User: The target is an antitoxin SocA-like Panacea domain-containing protein.

Target sequence: MKKRDLFFYFVLNLKKNYDMINPELELNRYHILKMLFIATVKENKLLNGLGDGLNFDNFYALPKGPVESDCYNYIYNTPGIFENIIKNTEYIENQIENEIDEDTKRIIKESTLKLGYHLYEKDDDYLIEYTHTFESWKNAWLKAKIYGKKAFYIEPNDIINDRAY

Starting minibinder: VRHIREDGYSLELDERPGIISATVESDDGLPNLEVILLPARDDDGDDILNVLIYEDPDDLDPNVITVQL

All structures and outcomes here are predictions, with no measured affinities behind them.

What does the swap A40N do to the binder?

Model: Predicted affinity is far lower. Binder Ala40, on strand 4, rests against target Ser69, and with asparagine there the binder has no reliable docking position. The larger side chain may not fit, and the starting design remains the baseline.

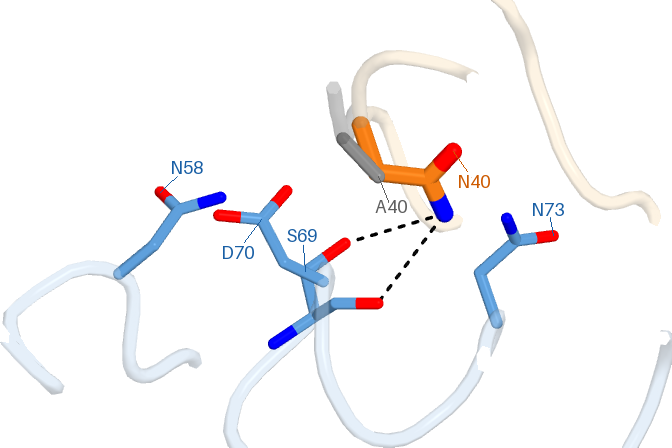
A40N near target Asn58, Ser69, Asp70 and Asn73, with the old side chain gray, the new one orange and target residues blue. Each close-up shows one of several predicted models, with close polar atoms joined by dashes; the text counts only contacts that most of the models share.

User: What about L60V?

Model: Predicted affinity is about the same, so the baseline stays. In a binder loop, Leu60 touches target Tyr30 and Lys64, while the shorter valine reaches only Tyr30. The lysine contact therefore seems dispensable.

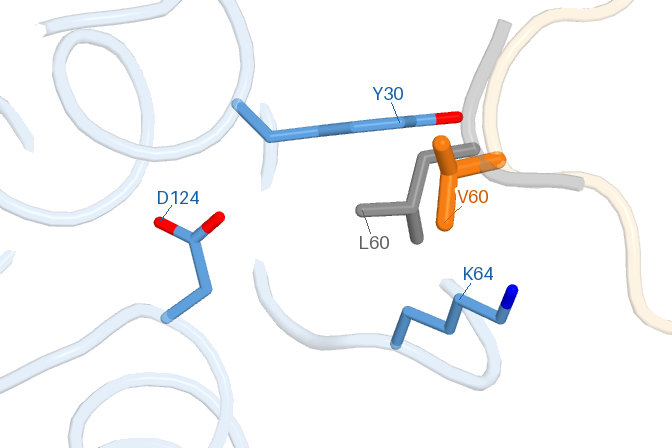
L60V with target Tyr30, Lys64 and Asp124.

User: How does A22V/D43E fare?

Model: Predicted affinity is higher, and both swaps enter the baseline. Binder position 22, on strand 3, has no lasting target contact either way. In a loop, binder Glu43 lies against target Arg4 and forms a salt bridge, as aspartate does. Glutamate may reach more comfortably, or valine may stabilize its strand, but the contacts don't explain the gain.

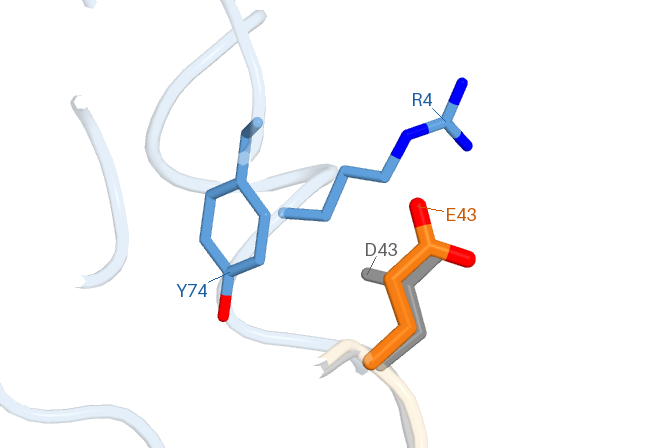
D43E with target Arg4 and Tyr74.

User: And A40S/R41K/N50D?

Model: This step gives far lower predicted affinity and is dropped. Binder Ser40 adds hydrogen bonds to target Ser69 and Asp70, but Lys41 lacks arginine's salt bridges to target Asp57 and Asp70. On binder strand 5, Asp50 loses asparagine's hydrogen bonds to target Asn73 and Asn77. Those losses plausibly outweigh the new bonds, though no swap is isolated.

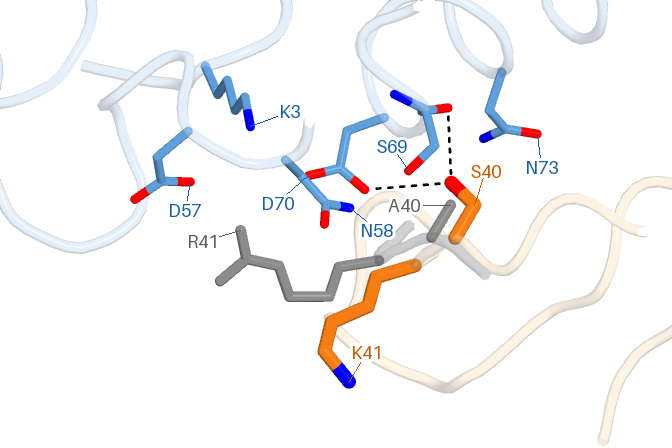
A40S/R41K with target Lys3, Asp57, Ser69 and Asp70.

User: What happens with I48D?

Model: Predicted affinity is lower, so isoleucine stays. Binder Ile48, on strand 5, leans on target Asn73, which aspartate hardly reaches. Binder Asn50 also loses its bond to that residue, and binder Leu38 leaves target Tyr72. New contacts elsewhere, including a salt bridge from binder Glu43 to target Lys2, apparently cannot make up for this.

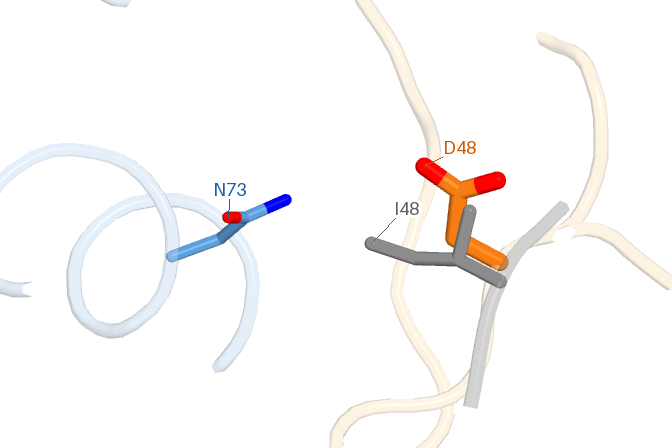
I48D beside target Asn73.

User: What does V35P/P39E/V64T give?

Model: It gives far lower predicted affinity and is discarded. In the baseline, binder Val35 only grazes target Lys150, while binder Pro39 and Val64 sit against target Tyr60 and Tyr72, respectively. The variant has no dependable placement. A new proline could disrupt strand 4, and the polar replacements could suit the tyrosines poorly, but these effects cannot be separated.

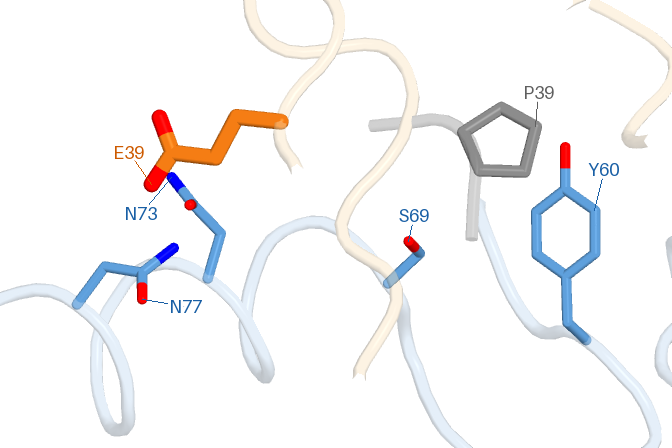
P39E laid onto the earlier design's pose, with target Tyr60, Ser69, Asn73 and Asn77.

User: How about P39Y/R41H?

Model: The pair lowers predicted affinity, leaving the baseline unchanged. Binder Tyr39 bonds through its backbone to target Asn58 and Ser69 but lacks proline's packing against target Tyr60. Binder His41 hydrogen-bonds to target Asp70, yet the salt bridges to Asp57 and Asp70 disappear, as expected for a mostly neutral side chain. Either loss could matter.

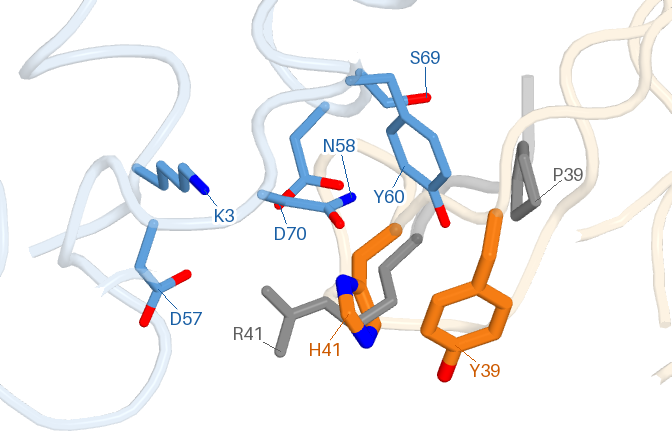
P39Y/R41H with target Asp57, Asn58, Tyr60, Ser69 and Asp70.

User: And A40N/V64S?

Model: Predicted affinity is far lower, and neither swap is kept. Binder Ala40 and Val64 normally meet target Ser69 and Tyr72, but this variant cannot be placed reliably. A40N alone has the same effect on the starting design, so this step says little about serine.

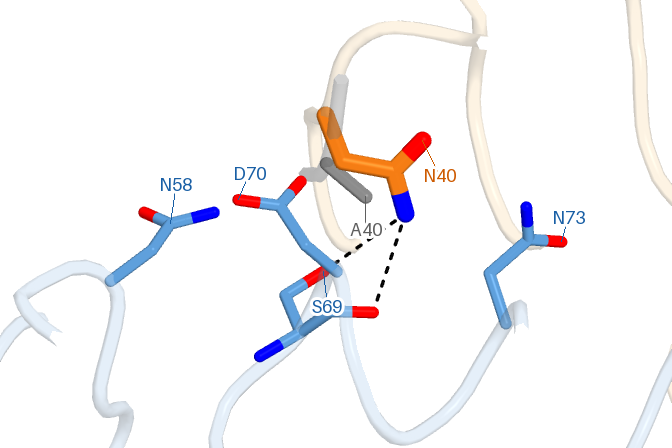
A40N with target Asn58, Ser69, Asp70 and Asn73.

User: What comes of I36M/D61E/V64I?

Model: Predicted affinity is higher, making this the baseline. On binder strand 4, Met36 keeps isoleucine's contacts with target Leu62, Pro63 and Lys150. In the binder loop, Glu61 loses aspartate's hydrogen bond to target Tyr76. On strand 6, binder Ile64 now covers target Tyr76 as well as Tyr72. Broader nonpolar contact with those rings is a plausible reason, although the three swaps share the credit.

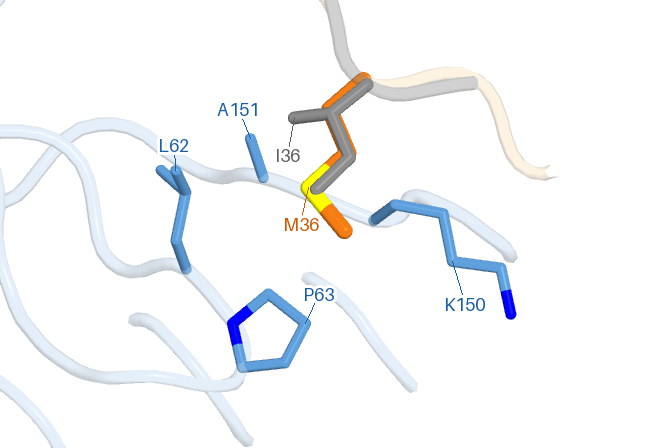
I36M with target Leu62, Pro63, Lys150 and Ala151.

User: What does L60M do?

Model: It yields higher predicted affinity and is carried forward. In the baseline, binder Leu60 holds target Tyr30 only through a backbone hydrogen bond. Methionine keeps that bond and also lies against the tyrosine, perhaps because its long, flexible side chain adapts to the ring. Neighboring binder Glu61 gains packing and a hydrogen bond with target Tyr76.

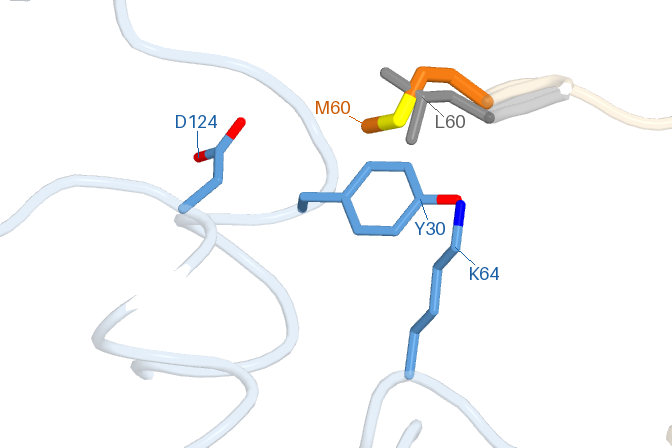
L60M with target Tyr30, Lys64 and Asp124.

User: And E61F?

Model: Predicted affinity comes out lower, so glutamate stays. Binder Phe61 abandons target Tyr76 for Asn28 and Tyr30, and its side chain cannot replace glutamate's hydrogen bond. Binder Met60 no longer lies against target Tyr30, suggesting that the two neighbors compete for it. Binder Asn50 also switches from target Asn73 and Asn77 to Ser69.

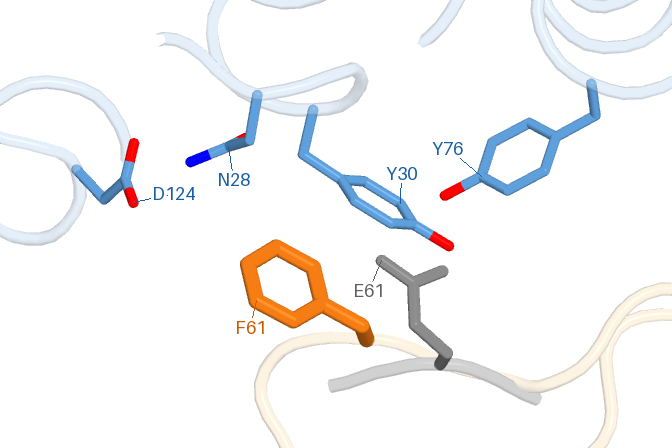
E61F with target Asn28, Tyr30, Tyr76 and Asp124.

User: How does D42N/E61Q/I64V compare?

Model: Its predicted affinity is far lower, and the baseline holds. Binder position 42, on strand 4, only skims the target with either residue. Binder Gln61 loses glutamate's hydrogen bond and packing with target Tyr76, while binder Val64 reaches only target Tyr72. Releasing Tyr76 from both positions may be costly, and binder Asn50 again loses its bonds to target Asn73 and Asn77.

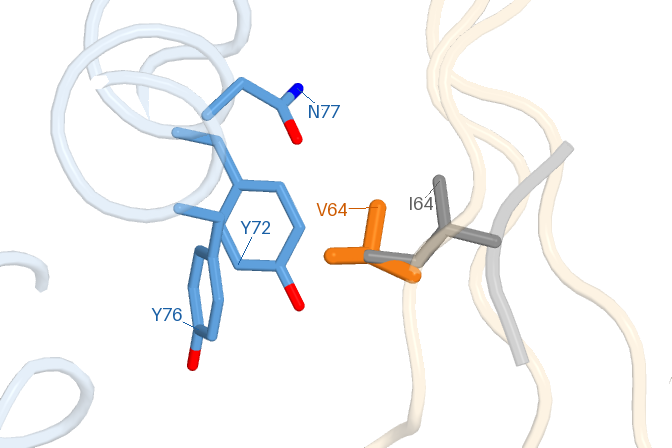
I64V with target Tyr72, Tyr76 and Asn77.

User: What about P39D/A40V?

Model: Predicted affinity is much lower, so both are left out. Binder Asp39 trades proline's packing against target Tyr60 for a backbone hydrogen bond, and binder Val40 meets target Asp70 and Asn73 instead of Ser69 and Asp70. The whole binder shifts, taking its Met36 off target Leu62 and Pro63 and its Leu38 off target Tyr72. Crowding at position 40 would agree with A40N, though aspartate may contribute.

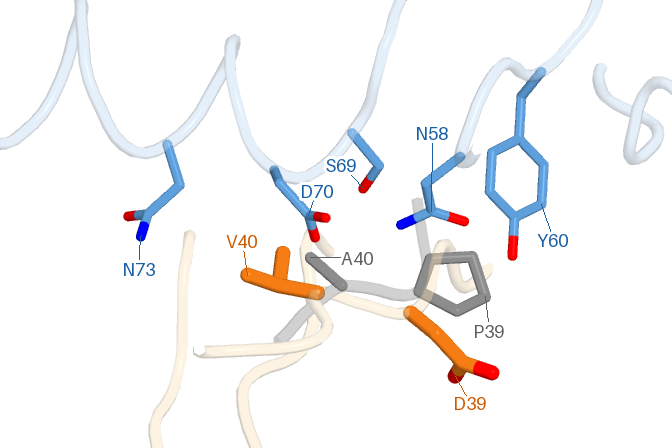
P39D/A40V with target Asn58, Tyr60, Ser69, Asp70 and Asn73.

User: What follows from P39I/I48T?

Model: Far lower predicted affinity follows, and the baseline stands. Binder Pro39 and Ile48 ordinarily rest on target Tyr60 and Asn73, but no trustworthy complex emerges for the variant. Losing proline's rigid shape or some nonpolar surface at position 48 could be responsible.

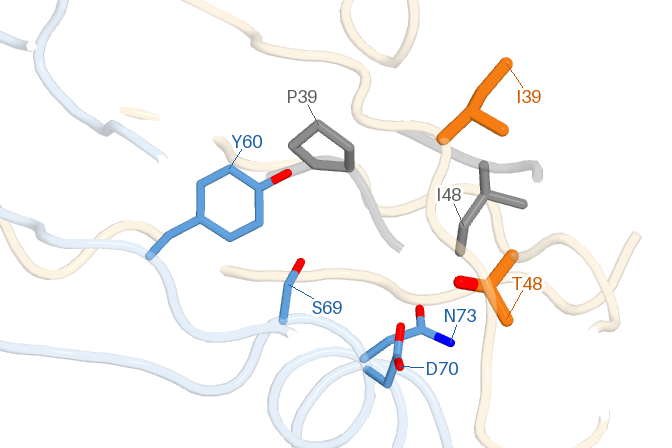
P39I/I48T laid onto the earlier design's pose, with target Tyr60, Ser69, Asp70 and Asn73.

User: And L52R/M60D?

Model: Predicted affinity is far lower, and the pair is dropped. Binder Leu52, on strand 5, touches target Tyr72, and binder Met60 touches target Tyr30. With both replaced, the docking becomes uncertain. Charged groups are costly to remove from water, so they may suit these aromatic contacts poorly.

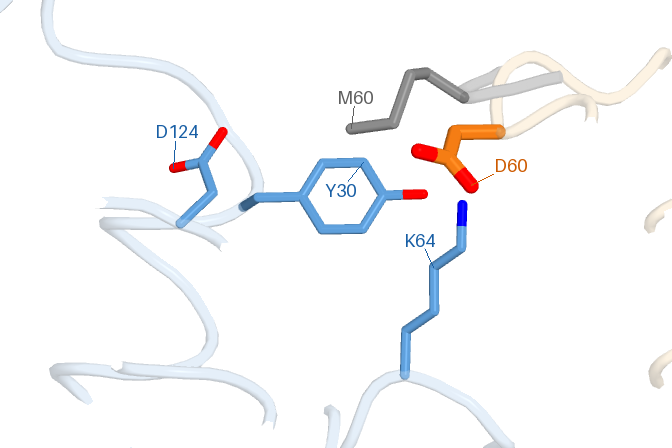
M60D laid onto the earlier design's pose, with target Tyr30, Lys64 and Asp124.

User: What does I19D/P31D do?

Model: This step has higher predicted affinity and becomes the baseline. On binder strand 3, Ile19 has no lasting target contact, whereas Asp19 forms a salt bridge with target Lys149. The backbone of binder Ile20 also bonds to that lysine. Binder loop position 31 has no steady contact either way, so the new charge pair is the likelier explanation, though it is not tested alone.

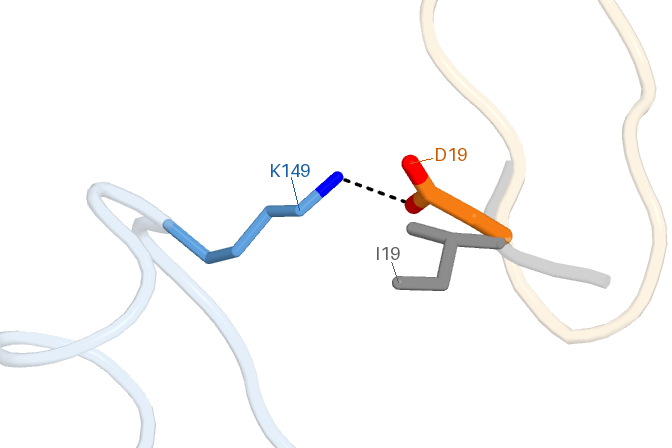
I19D beside target Lys149.

User: How does L52P fare?

Model: Predicted affinity is lower, so leucine remains. Binder Pro52 still touches target Tyr72, but nearby binder Asn50 turns from target Asn73 and Asn77 toward Ser69, and binder Ile20 loses its bond to target Lys149. Proline lacks a backbone hydrogen-bond donor and may distort strand 5.

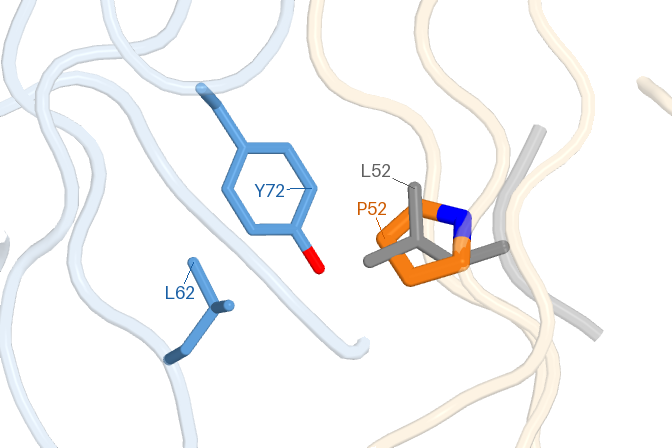
L52P with target Leu62 and Tyr72.

User: What about A40S/R41A/Y54M?

Model: The result is far lower predicted affinity, and none is kept. Binder Ser40 exchanges alanine's packing for a hydrogen bond to target Asp70, while binder Ala41 loses arginine's backbone bond to that residue. Binder position 54, on strand 5, remains marginal to the interface. Binder Glu43 and Ile48 also lose their packing against target Arg4 and Asn73, suggesting that the surrounding patch loosens.

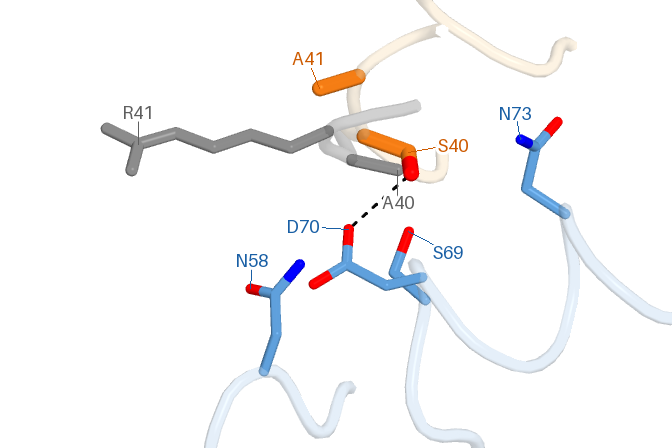
A40S/R41A with target Asn58, Ser69, Asp70 and Asn73.

User: And M36I/I64V?

Model: Predicted affinity is lower, so the baseline is retained. Binder Ile36 touches target Leu62, Pro63 and Lys150 just as methionine does, but binder Glu34 loses its salt bridge to Lys150. Binder Val64 leaves target Tyr76 and only brushes Tyr72. This supports Met36 and Ile64 as a pair without showing which matters more.

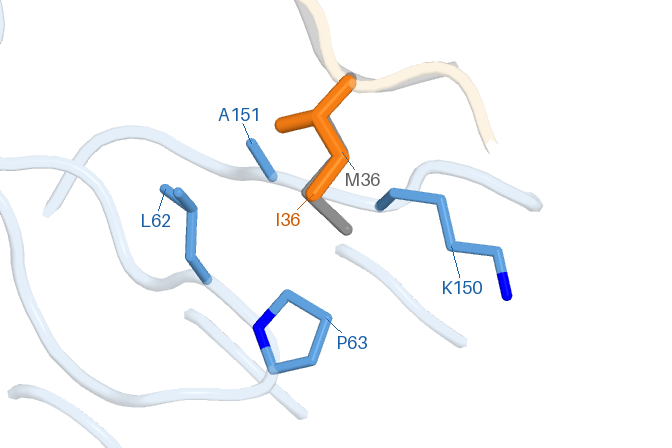
M36I with target Leu62, Pro63, Lys150 and Ala151.

User: Which design is best overall?

Model: It carries I19D/A22V/P31D/I36M/D43E/L60M/D61E/V64I. Its predicted affinity is far higher than the starting design's, and its interface is modelled with confidence.

Final sequence: VRHIREDGYSLELDERPGDISVTVESDDGLDNLEVMLLPARDEDGDDILNVLIYEDPDDMEPNIITVQL

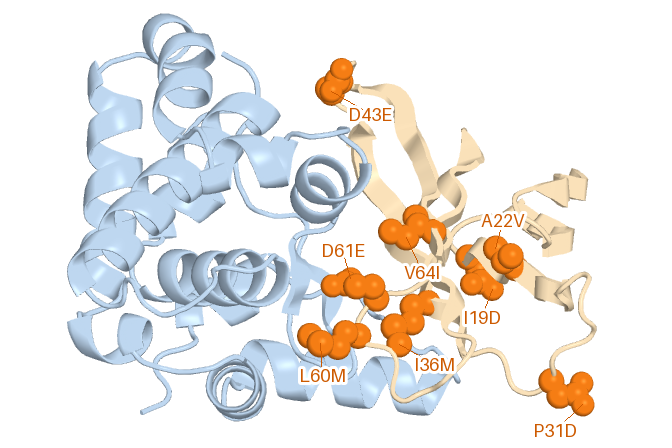
The whole final complex, with the target pale blue, the binder pale orange and side chains that differ from the start as orange spheres.

User: What does this target want from a binder?

Model: The predictions favor a close fit along binder strand 4, with Pro39 against target Tyr60, a small Ala40 against target Ser69 and Asp70, and Arg41 bonding to target Asp70 through its backbone. Of these, only position 40 is varied alone.

Around that stretch, they favor nonpolar side chains: binder Leu38 and Leu52 on target Tyr72, binder Ile64 across target Tyr72 and Tyr76, binder Met60 on target Tyr30, binder Met36 on target Leu62 and Pro63, and binder Ile48 on target Asn73.

Polar partners complete the modelled interface. Binder Asn50 bonds to target Asn73 and Asn77, and binder Glu61 to target Tyr76. The acidic binder residues Asp19, Glu34 and Glu43 pair with target Lys149, Lys150 and Arg4, respectively.

Single swaps argue against asparagine at binder position 40, aspartate at 48, proline at 52 and phenylalanine at 61. Less directly, combined swaps argue against replacing binder Pro39 or Arg41, putting charges at both 52 and 60, or giving up contact with target Tyr76.